A protein surface that mixes greasy side chains with polar groups poses a problem of bookkeeping. Burying the greasy parts is favorable, but each polar group stripped of its water needs a new partner. The site studied here, a strand with neighboring loops and helices on a CAP domain-containing protein from an unclassified Myxococcus, offered just such a mixture to a 63-residue minibinder. Nothing was measured: every structure was computed, and every outcome was inferred from those models.

The target sequence was: MKPDSSKSIKALIASEWAKEWVEAHNRVRASVVDAKPPLPKVVWSDELAQAARGWASQCKFAHDTCRVTPGFLSYVGQNLYMSASSDPNSKATTALVSQAVNGWGNERRFFPQSSINPFVFDAAYGHYTQLVWRKTTAIGCAVASCSSASQPLAVSHIMVCNYGPGGNMVGAKAY

The starting binder was: MSEEDKELRNALVQLVKMGANGFVLVPKDGKKVELDLTEYPPDPSDEAIDKIIEDIRKKLEAQ

Folding the sequences together gives this model.
Amino acid sequence: MKPDSSKSIKALIASEWAKEWVEAHNRVRASVVDAKPPLPKVVWSDELAQAARGWASQCKFAHDTCRVTPGFLSYVGQNLYMSASSDPNSKATTALVSQAVNGWGNERRFFPQSSINPFVFDAAYGHYTQLVWRKTTAIGCAVASCSSASQPLAVSHIMVCNYGPGGNMVGAKAY
Amino acid sequence: MSEEDKELRNALVQLVKMGANGFVLVPKDGKKVELDLTEYPPDPSDEAIDKIIEDIRKKLEAQ
Repeated sequence: MKPDSSKSIKALIASEWAKEWVEAHNRVRASVVDAKPPLPKVVWSDELAQAARGWASQCKFAHDTCRVTPGFLSYVGQNLYMSASSDPNSKATTALVSQAVNGWGNERRFFPQSSINPFVFDAAYGHYTQLVWRKTTAIGCAVASCSSASQPLAVSHIMVCNYGPGGNMVGAKAY
Repeated sequence: MSEEDKELRNALVQLVKMGANGFVLVPKDGKKVELDLTEYPPDPSDEAIDKIIEDIRKKLEAQ
């Protein structure tokens, strides 16, 4: 008799991570008080997360240039975060979720109001503007812990979030 | 320059070139040091890396 997949320990852990990612994103989106109307909340997409997991597991800290995700006909955006540790026993915990989203969100300090509409892209704030992109409706994220000899330290925790529809469209209205 | 200092410098150069965000150093004899590398220029030059190393030393001394 197969156990119900909604009750498996792996499914419960995955659900807890998804909840942390969504809540962290929506906290930043809610903080944009000058957005009129308020930014809608994003929801989790298993399809975006599966793509993020496939990319993160390659242990390469680089953007995926071939982002094709079932269910999304438009551009899929991506944010990356890497935390490297000298501790060979370092493990990924959901504390990394807040670290990544806060790190991306702190770029707000560089985002000028004049770049909201029409949107002007700059790498200094591109992670933040994806977090708060009005037309983005779904996210899917994953974490991989990488400990090969090619890593700069003992372990690299690589976090990948995919966004559908993707943001940072030059000339559009960010929010 | 000590061998440990050279190894730390080499790791920081790689992390900065890759665009890594977080750095966690766990010394054998002390508490971990965490840095947000995004607070530094994306510059692997000796001068920029020296500043990161100095900030690490300050955090270690503050323990």

The starting binder could not be placed on the target with confidence. Each step mutated the best design so far, called the parent, and was compared with it.

After Ala11Gly + Gln14Lys + Ala20Ile, in the binder's first helix and the following loop, binding was predicted to be looser. Neither design had a dependable pose, so contacts could not explain the difference.

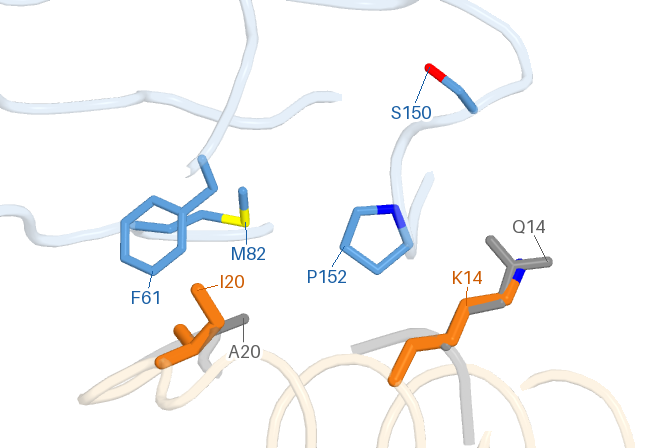
Ala20Ile and Gln14Lys near target Phe61, Met82, Ser150 and Pro152, with old side chains gray, new ones orange and target residues blue. Dashes in these pictures mark polar contacts in a single prediction; the text follows the consensus of the predictions, so the two can differ.

Modelled binding by the Gly22Phe variant far surpassed that of the parent. A clear pose emerged, in which this residue of the binder's first strand formed backbone hydrogen bonds with target Met82 and Ala84 and laid its ring against Tyr81, Ser83 and Gln99. Replacing flexible glycine probably steadied the strand while adding contact surface. This variant became the parent.

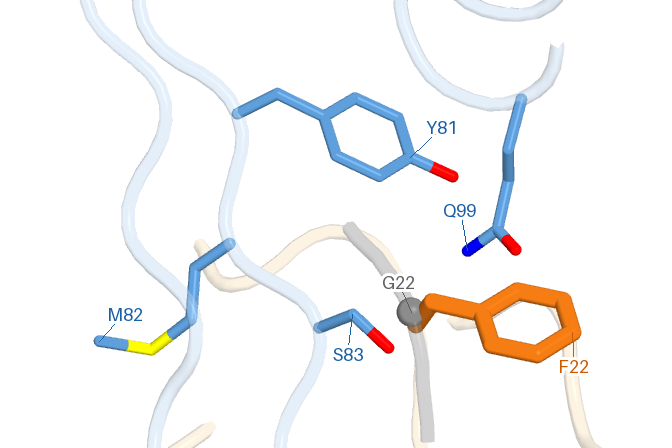
Gly22Phe beside target Tyr81, Met82, Ser83 and Gln99.

Glu7Lys + Val13Ile was computed to enhance affinity, and both mutations were kept. Neither helix position touched the target consistently, before or after, but binder Gln14 gained a hydrogen bond to the backbone of target Ser150. The effect may have been indirect, through the seating of the helix.

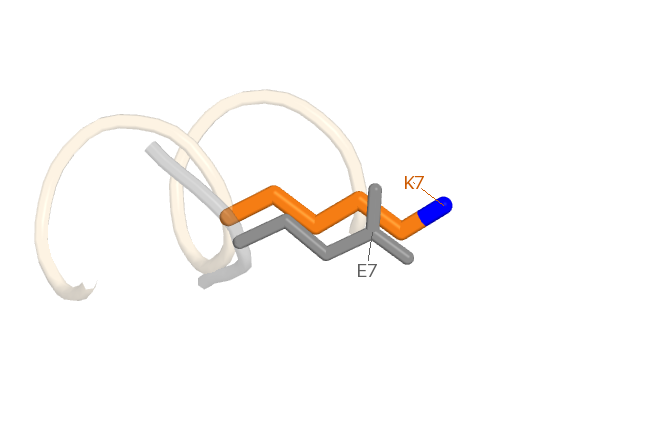
Glu7Lys, with no target residue near enough to be drawn.

Phe22Tyr + Leu25Val + Glu39Pro greatly weakened predicted binding. The pose became uncertain, leaving no support for the former contacts of Phe22 or for the salt bridge from binder loop residue Glu39 to target Arg109. Proline cannot form that bridge, although any of the three mutations could have contributed.

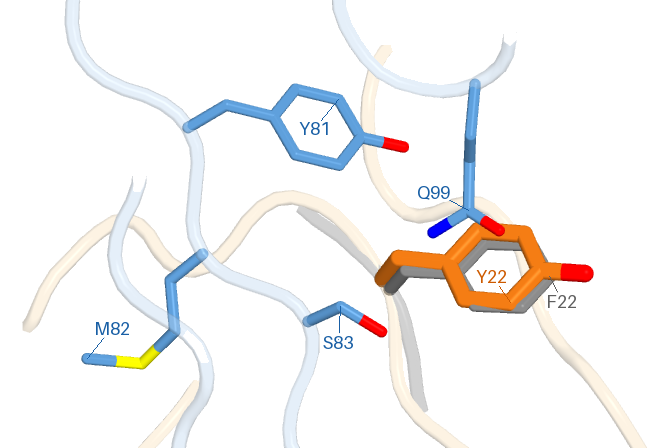
Phe22Tyr beside target Tyr81, Met82, Ser83 and Gln99.

After Val24Ile, the binder was expected to hold far more loosely. Like valine, isoleucine at this strand position made backbone hydrogen bonds with target Ala84 and Ser86 and rested on Ser85. The contacts did not explain the loss, though there may have been little room for an extra carbon.

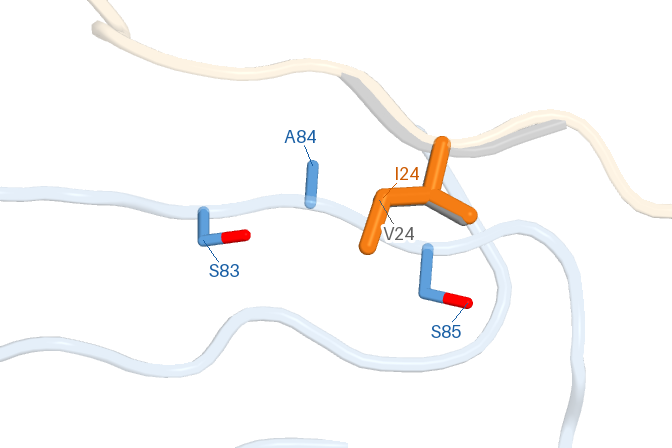
Val24Ile beside target Ser83, Ala84 and Ser85.

Predicted binding by the Ala11Asp variant trailed the parent's by a wide margin. Alanine had nestled against target Pro152 and Leu153, whereas aspartate reached only Pro152. Binder Gln14, Met18 and Phe23 also lost contacts, which new ones from Thr38 and Pro42 did not offset. A carboxylate is costly to bury against hydrocarbon, and it probably shifted the helix.

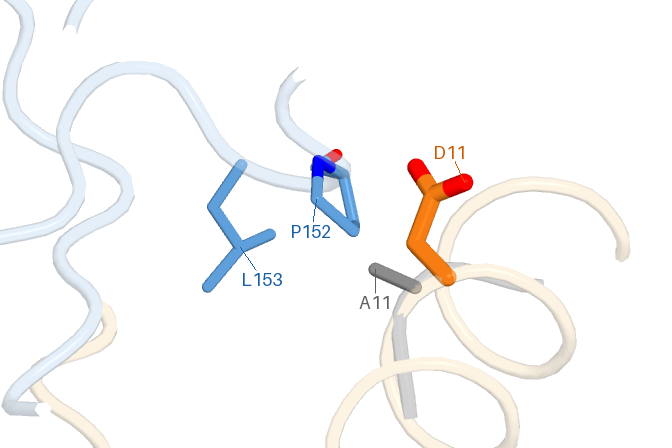
Ala11Asp beside target Pro152 and Leu153.

Gln14Pro reduced affinity in the model. Proline still touched target Pro152 but could not make glutamine's hydrogen bond to Ser150. Lacking a backbone NH, it may also have distorted the helix.

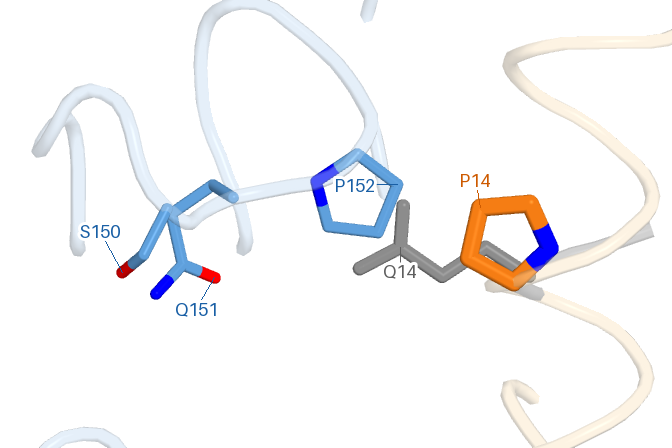
Gln14Pro beside target Ser150, Gln151 and Pro152.

Phe23Glu + Leu25Met + Glu39Lys sharply weakened computed binding, and no reliable pose remained. Binder Phe23 had lain against target Leu153, a poor neighbor for a charge, and Lys39 put a positive group where Glu39 had paired with Arg109. Either was a plausible cause, and the change at the glancing position 25 could not be excluded.

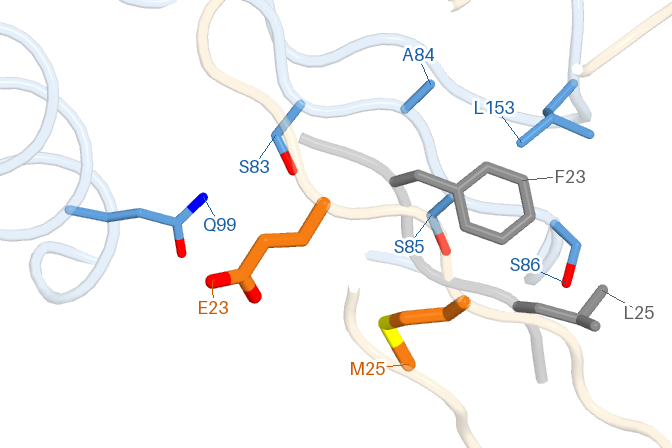
Phe23Glu and Leu25Met laid onto the parent's pose, near target Ser83, Ala84, Ser85, Ser86, Gln99 and Leu153.

After Leu25Tyr, the binder was predicted to hold more tightly, and the tyrosine was carried forward. It only grazed target Ser86, as leucine had, but binder Phe23 now settled against Ala84 and Ser85. Tyrosine suits strands and may have helped position this one. The bond from Gln14 to Ser150 disappeared, so it was evidently dispensable.

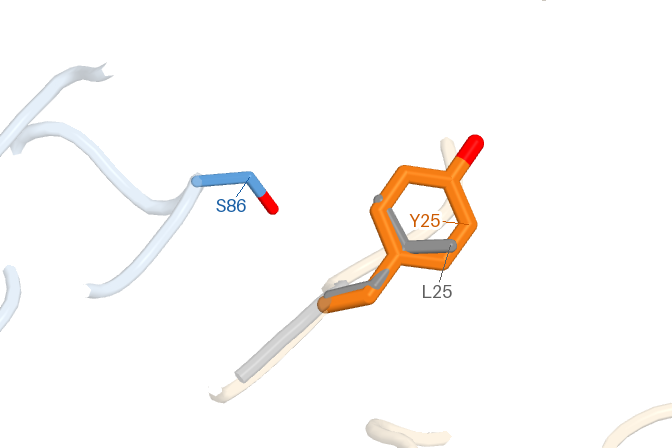
Leu25Tyr beside target Ser86.

Modelled binding by the Asn21Phe + Val24Tyr variant fell far short of the parent's, with no trustworthy pose. Binder Asn21, in the loop just before the strand, had touched target Tyr81 and bonded to the Met82 backbone through both its main chain and its side chain. Phenylalanine has no such polar side chain, and large rings here and in place of Val24 may have crowded the paired strands.

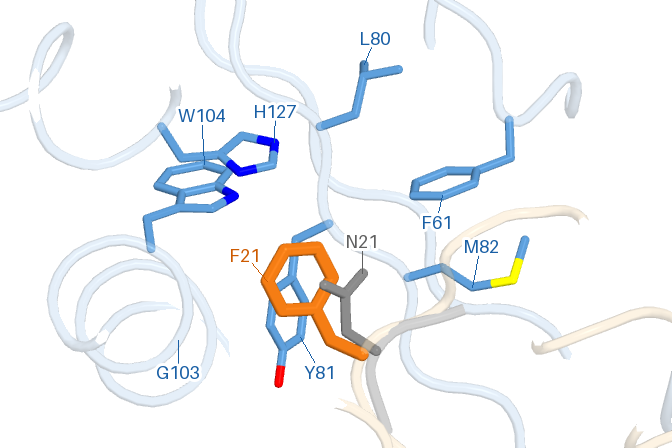
Asn21Phe among target Phe61, Leu80, Tyr81, Met82, Gly103, Trp104 and His127.

Asn21Glu + Phe22Gly brought a large drop in computed affinity. Glu21 retained asparagine's contacts and Gly22 kept the backbone bonds, but the packing on target Tyr81, Ser83 and Gln99 left with the ring, and binder Phe23 slipped off Ala84 and Ser85. Backbone pairing alone seemed insufficient, though the new charge may have shared the blame.

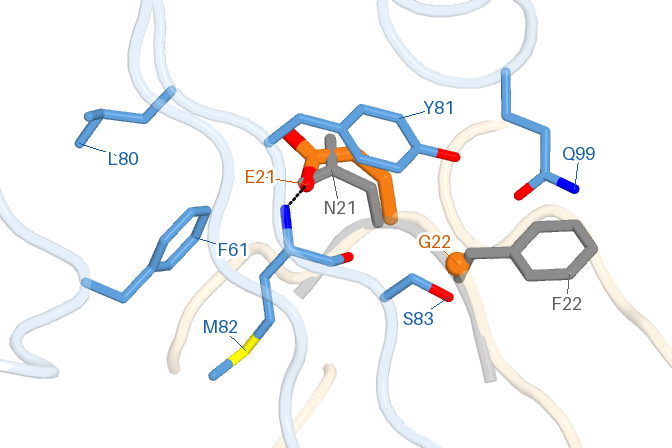
Phe22Gly and Asn21Glu near target Phe61, Leu80, Tyr81, Met82, Ser83 and Gln99.

Asn21Gly weakened predicted binding. Glycine kept the main-chain bond to target Met82 and added one to Tyr81, but lost the side-chain bond and packing. Binder Met18 reached Phe61, while Phe23 again left Ala84 and Ser85. The asparagine side chain apparently helped seat the strand that followed it.

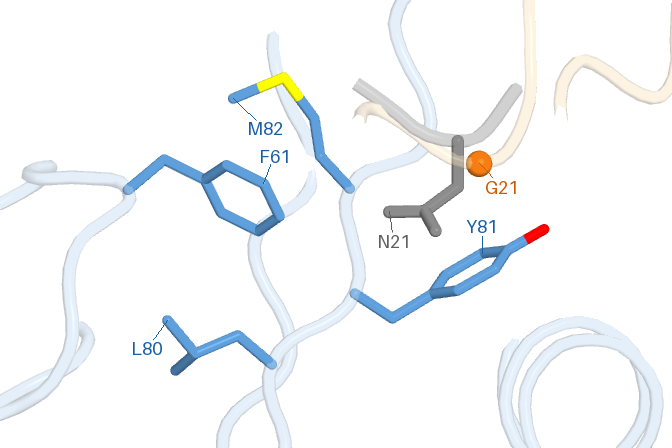
Asn21Gly beside target Phe61, Leu80, Tyr81 and Met82.

After Met18Trp + Asn21Gly, binding was expected to be looser. Near the end of the binder's helix, tryptophan covered target Phe61 and Pro152 as well as methionine's partner, Met82. Gly21 kept only its backbone bond to Met82, and Phe23 lost the same contacts as before. The broader greasy surface did not make up for the glycine.

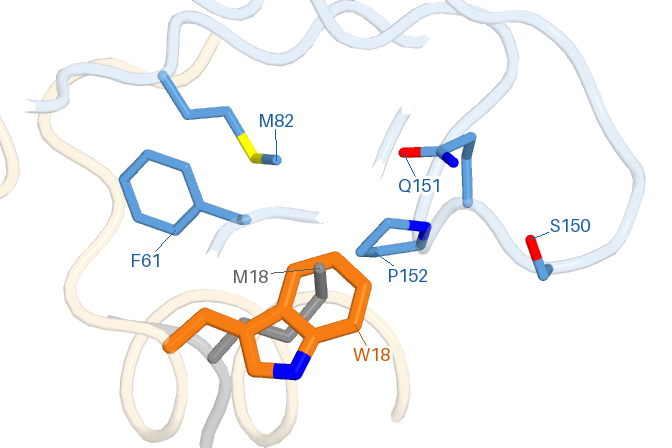
Met18Trp beside target Phe61, Met82, Ser150, Gln151 and Pro152.

The Leu15Ile + Phe23His + Val24Ala variant lagged far behind the parent in modelled binding and could not be placed with confidence. Binder Leu15 had packed from the helix onto target Ala84 and Leu153, while Phe23 and Val24 had lined the target's strand. Altering the shape, polarity and size of these side chains together probably spoiled the fit.

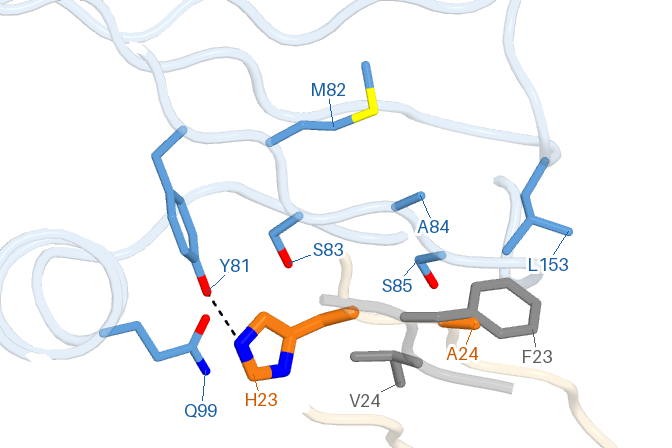
Phe23His and Val24Ala near target Tyr81, Met82, Ser83, Ala84, Ser85, Gln99 and Leu153.

Phe23Tyr was essentially neutral for predicted affinity, and the parent was retained. The ring stayed on target Ala84 and Ser85 but lost Ser86, while binder Lys7 came to touch Pro152. The hydroxyl seemed tolerated without finding a partner on the target.

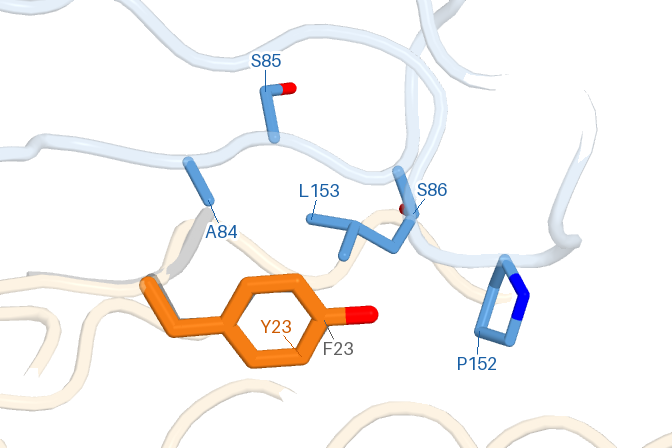
Phe23Tyr beside target Ala84, Ser85, Ser86, Pro152 and Leu153.

Gln14Lys + Met18Leu + Tyr25Arg greatly weakened computed binding and left the pose unresolved. Binder Gln14 and Tyr25 had only brushed the target, and Met18 had rested on Met82. Added positive charge or the branching of leucine might have interfered, but the contacts singled out no cause.

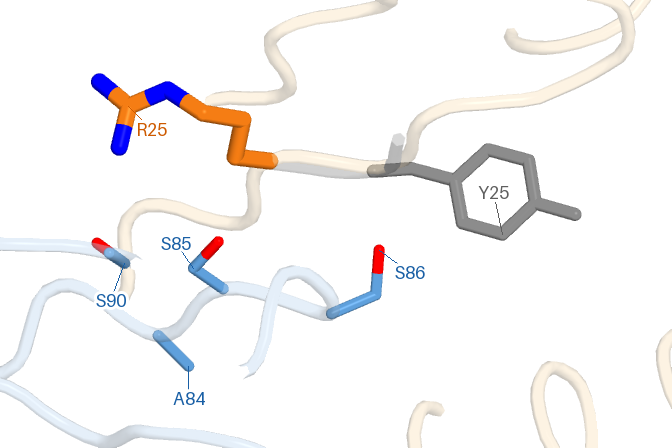
Tyr25Arg laid onto the parent's pose, near target Ala84, Ser85, Ser86 and Ser90.

After Leu15Glu + Ala20Val, the binder was predicted to hold much more loosely. Val20 touched target Met82 as alanine had, whereas Glu15 kept Leu153 but lost Ala84, and binder Phe23 lost Ser85. A charge in this greasy patch was the likelier cause, echoing Ala11Asp, although it was not tested alone.

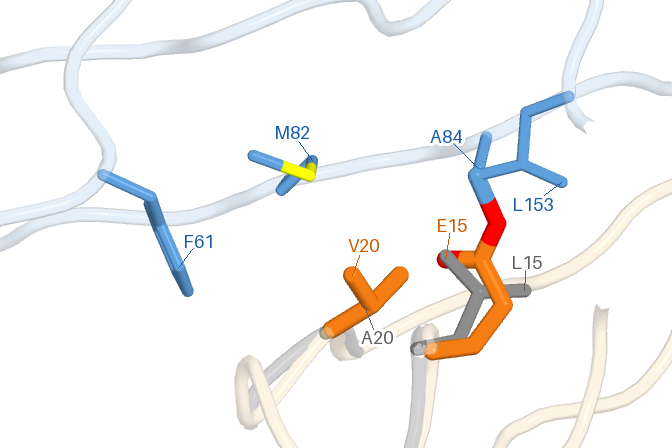
Leu15Glu and Ala20Val near target Phe61, Met82, Ala84 and Leu153.

Modelled binding by the Met18Gln + Phe22Asn + Phe23Leu variant surpassed that of the parent, and all three mutations were kept. Asn22 preserved the backbone pairing and the packing on target Tyr81 and Ser83, and added hydrogen bonds to Ser83 and Gln99. Binder Glu34, on the second strand, also bonded to Gln99, while Gln18 and Leu23 made only light contact. Giving partners to polar groups that the ring had merely covered may explain the gain, though no mutation was isolated.

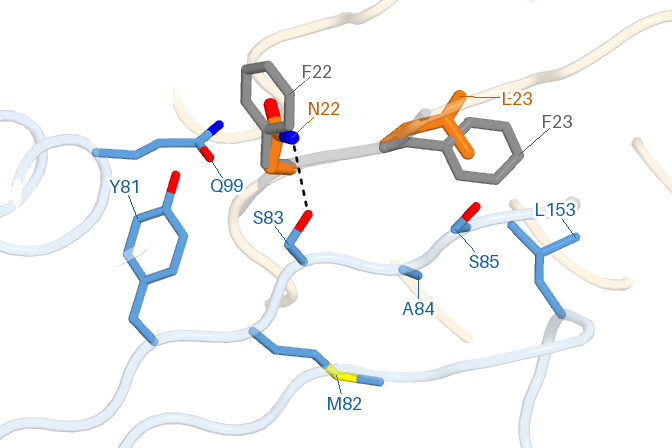
Phe22Asn and Phe23Leu near target Tyr81, Met82, Ser83, Ala84, Ser85, Gln99 and Leu153.

That variant was the best overall, with a confidently modelled interface and far stronger predicted binding than the starting binder. It carried Glu7Lys + Val13Ile + Met18Gln + Gly22Asn + Phe23Leu + Leu25Tyr.

Its sequence was: MSEEDKKLRNALIQLVKQGANNLVYVPKDGKKVELDLTEYPPDPSDEAIDKIIEDIRKKLEAQ

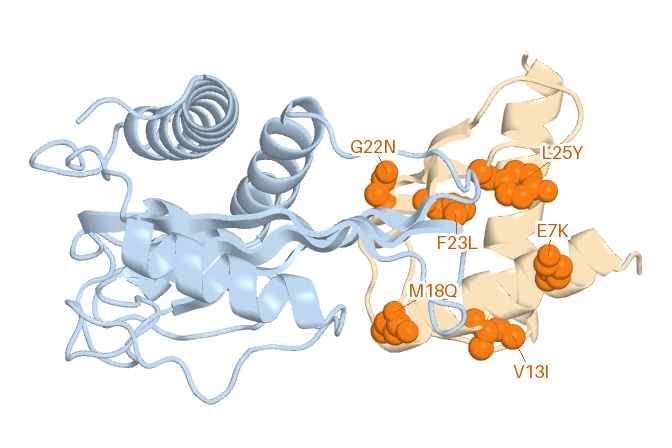
The final complex, with the target pale blue, the binder pale orange and side chains that differ from the start as orange spheres.

Above all, the predictions favored a binder strand paired with the target's backbone at Met82, Ala84 and Ser86, through binder positions 21, 22 and 24. They favored asparagine at 21, valine at 24 and tyrosine at 25. Position 22 did best with a side chain that engaged target Tyr81, Ser83 and Gln99, either phenylalanine or, in the best design, hydrogen-bonding asparagine. Position 23 accommodated phenylalanine, tyrosine or leucine.

Beside the strand, the models favored nonpolar Ala11 and Leu15 against target Pro152 and Leu153. The best design also placed Ala20 on target Met82, with Glu34 meeting Gln99 and Glu39 meeting Arg109. The predictions disfavored glycine at 21 or 22, extra bulk at 24, proline at 14 and acid at 11. On the weaker evidence of combined mutations, they also argued against acid at 15 or 23 and against giving up the negative charge at 39.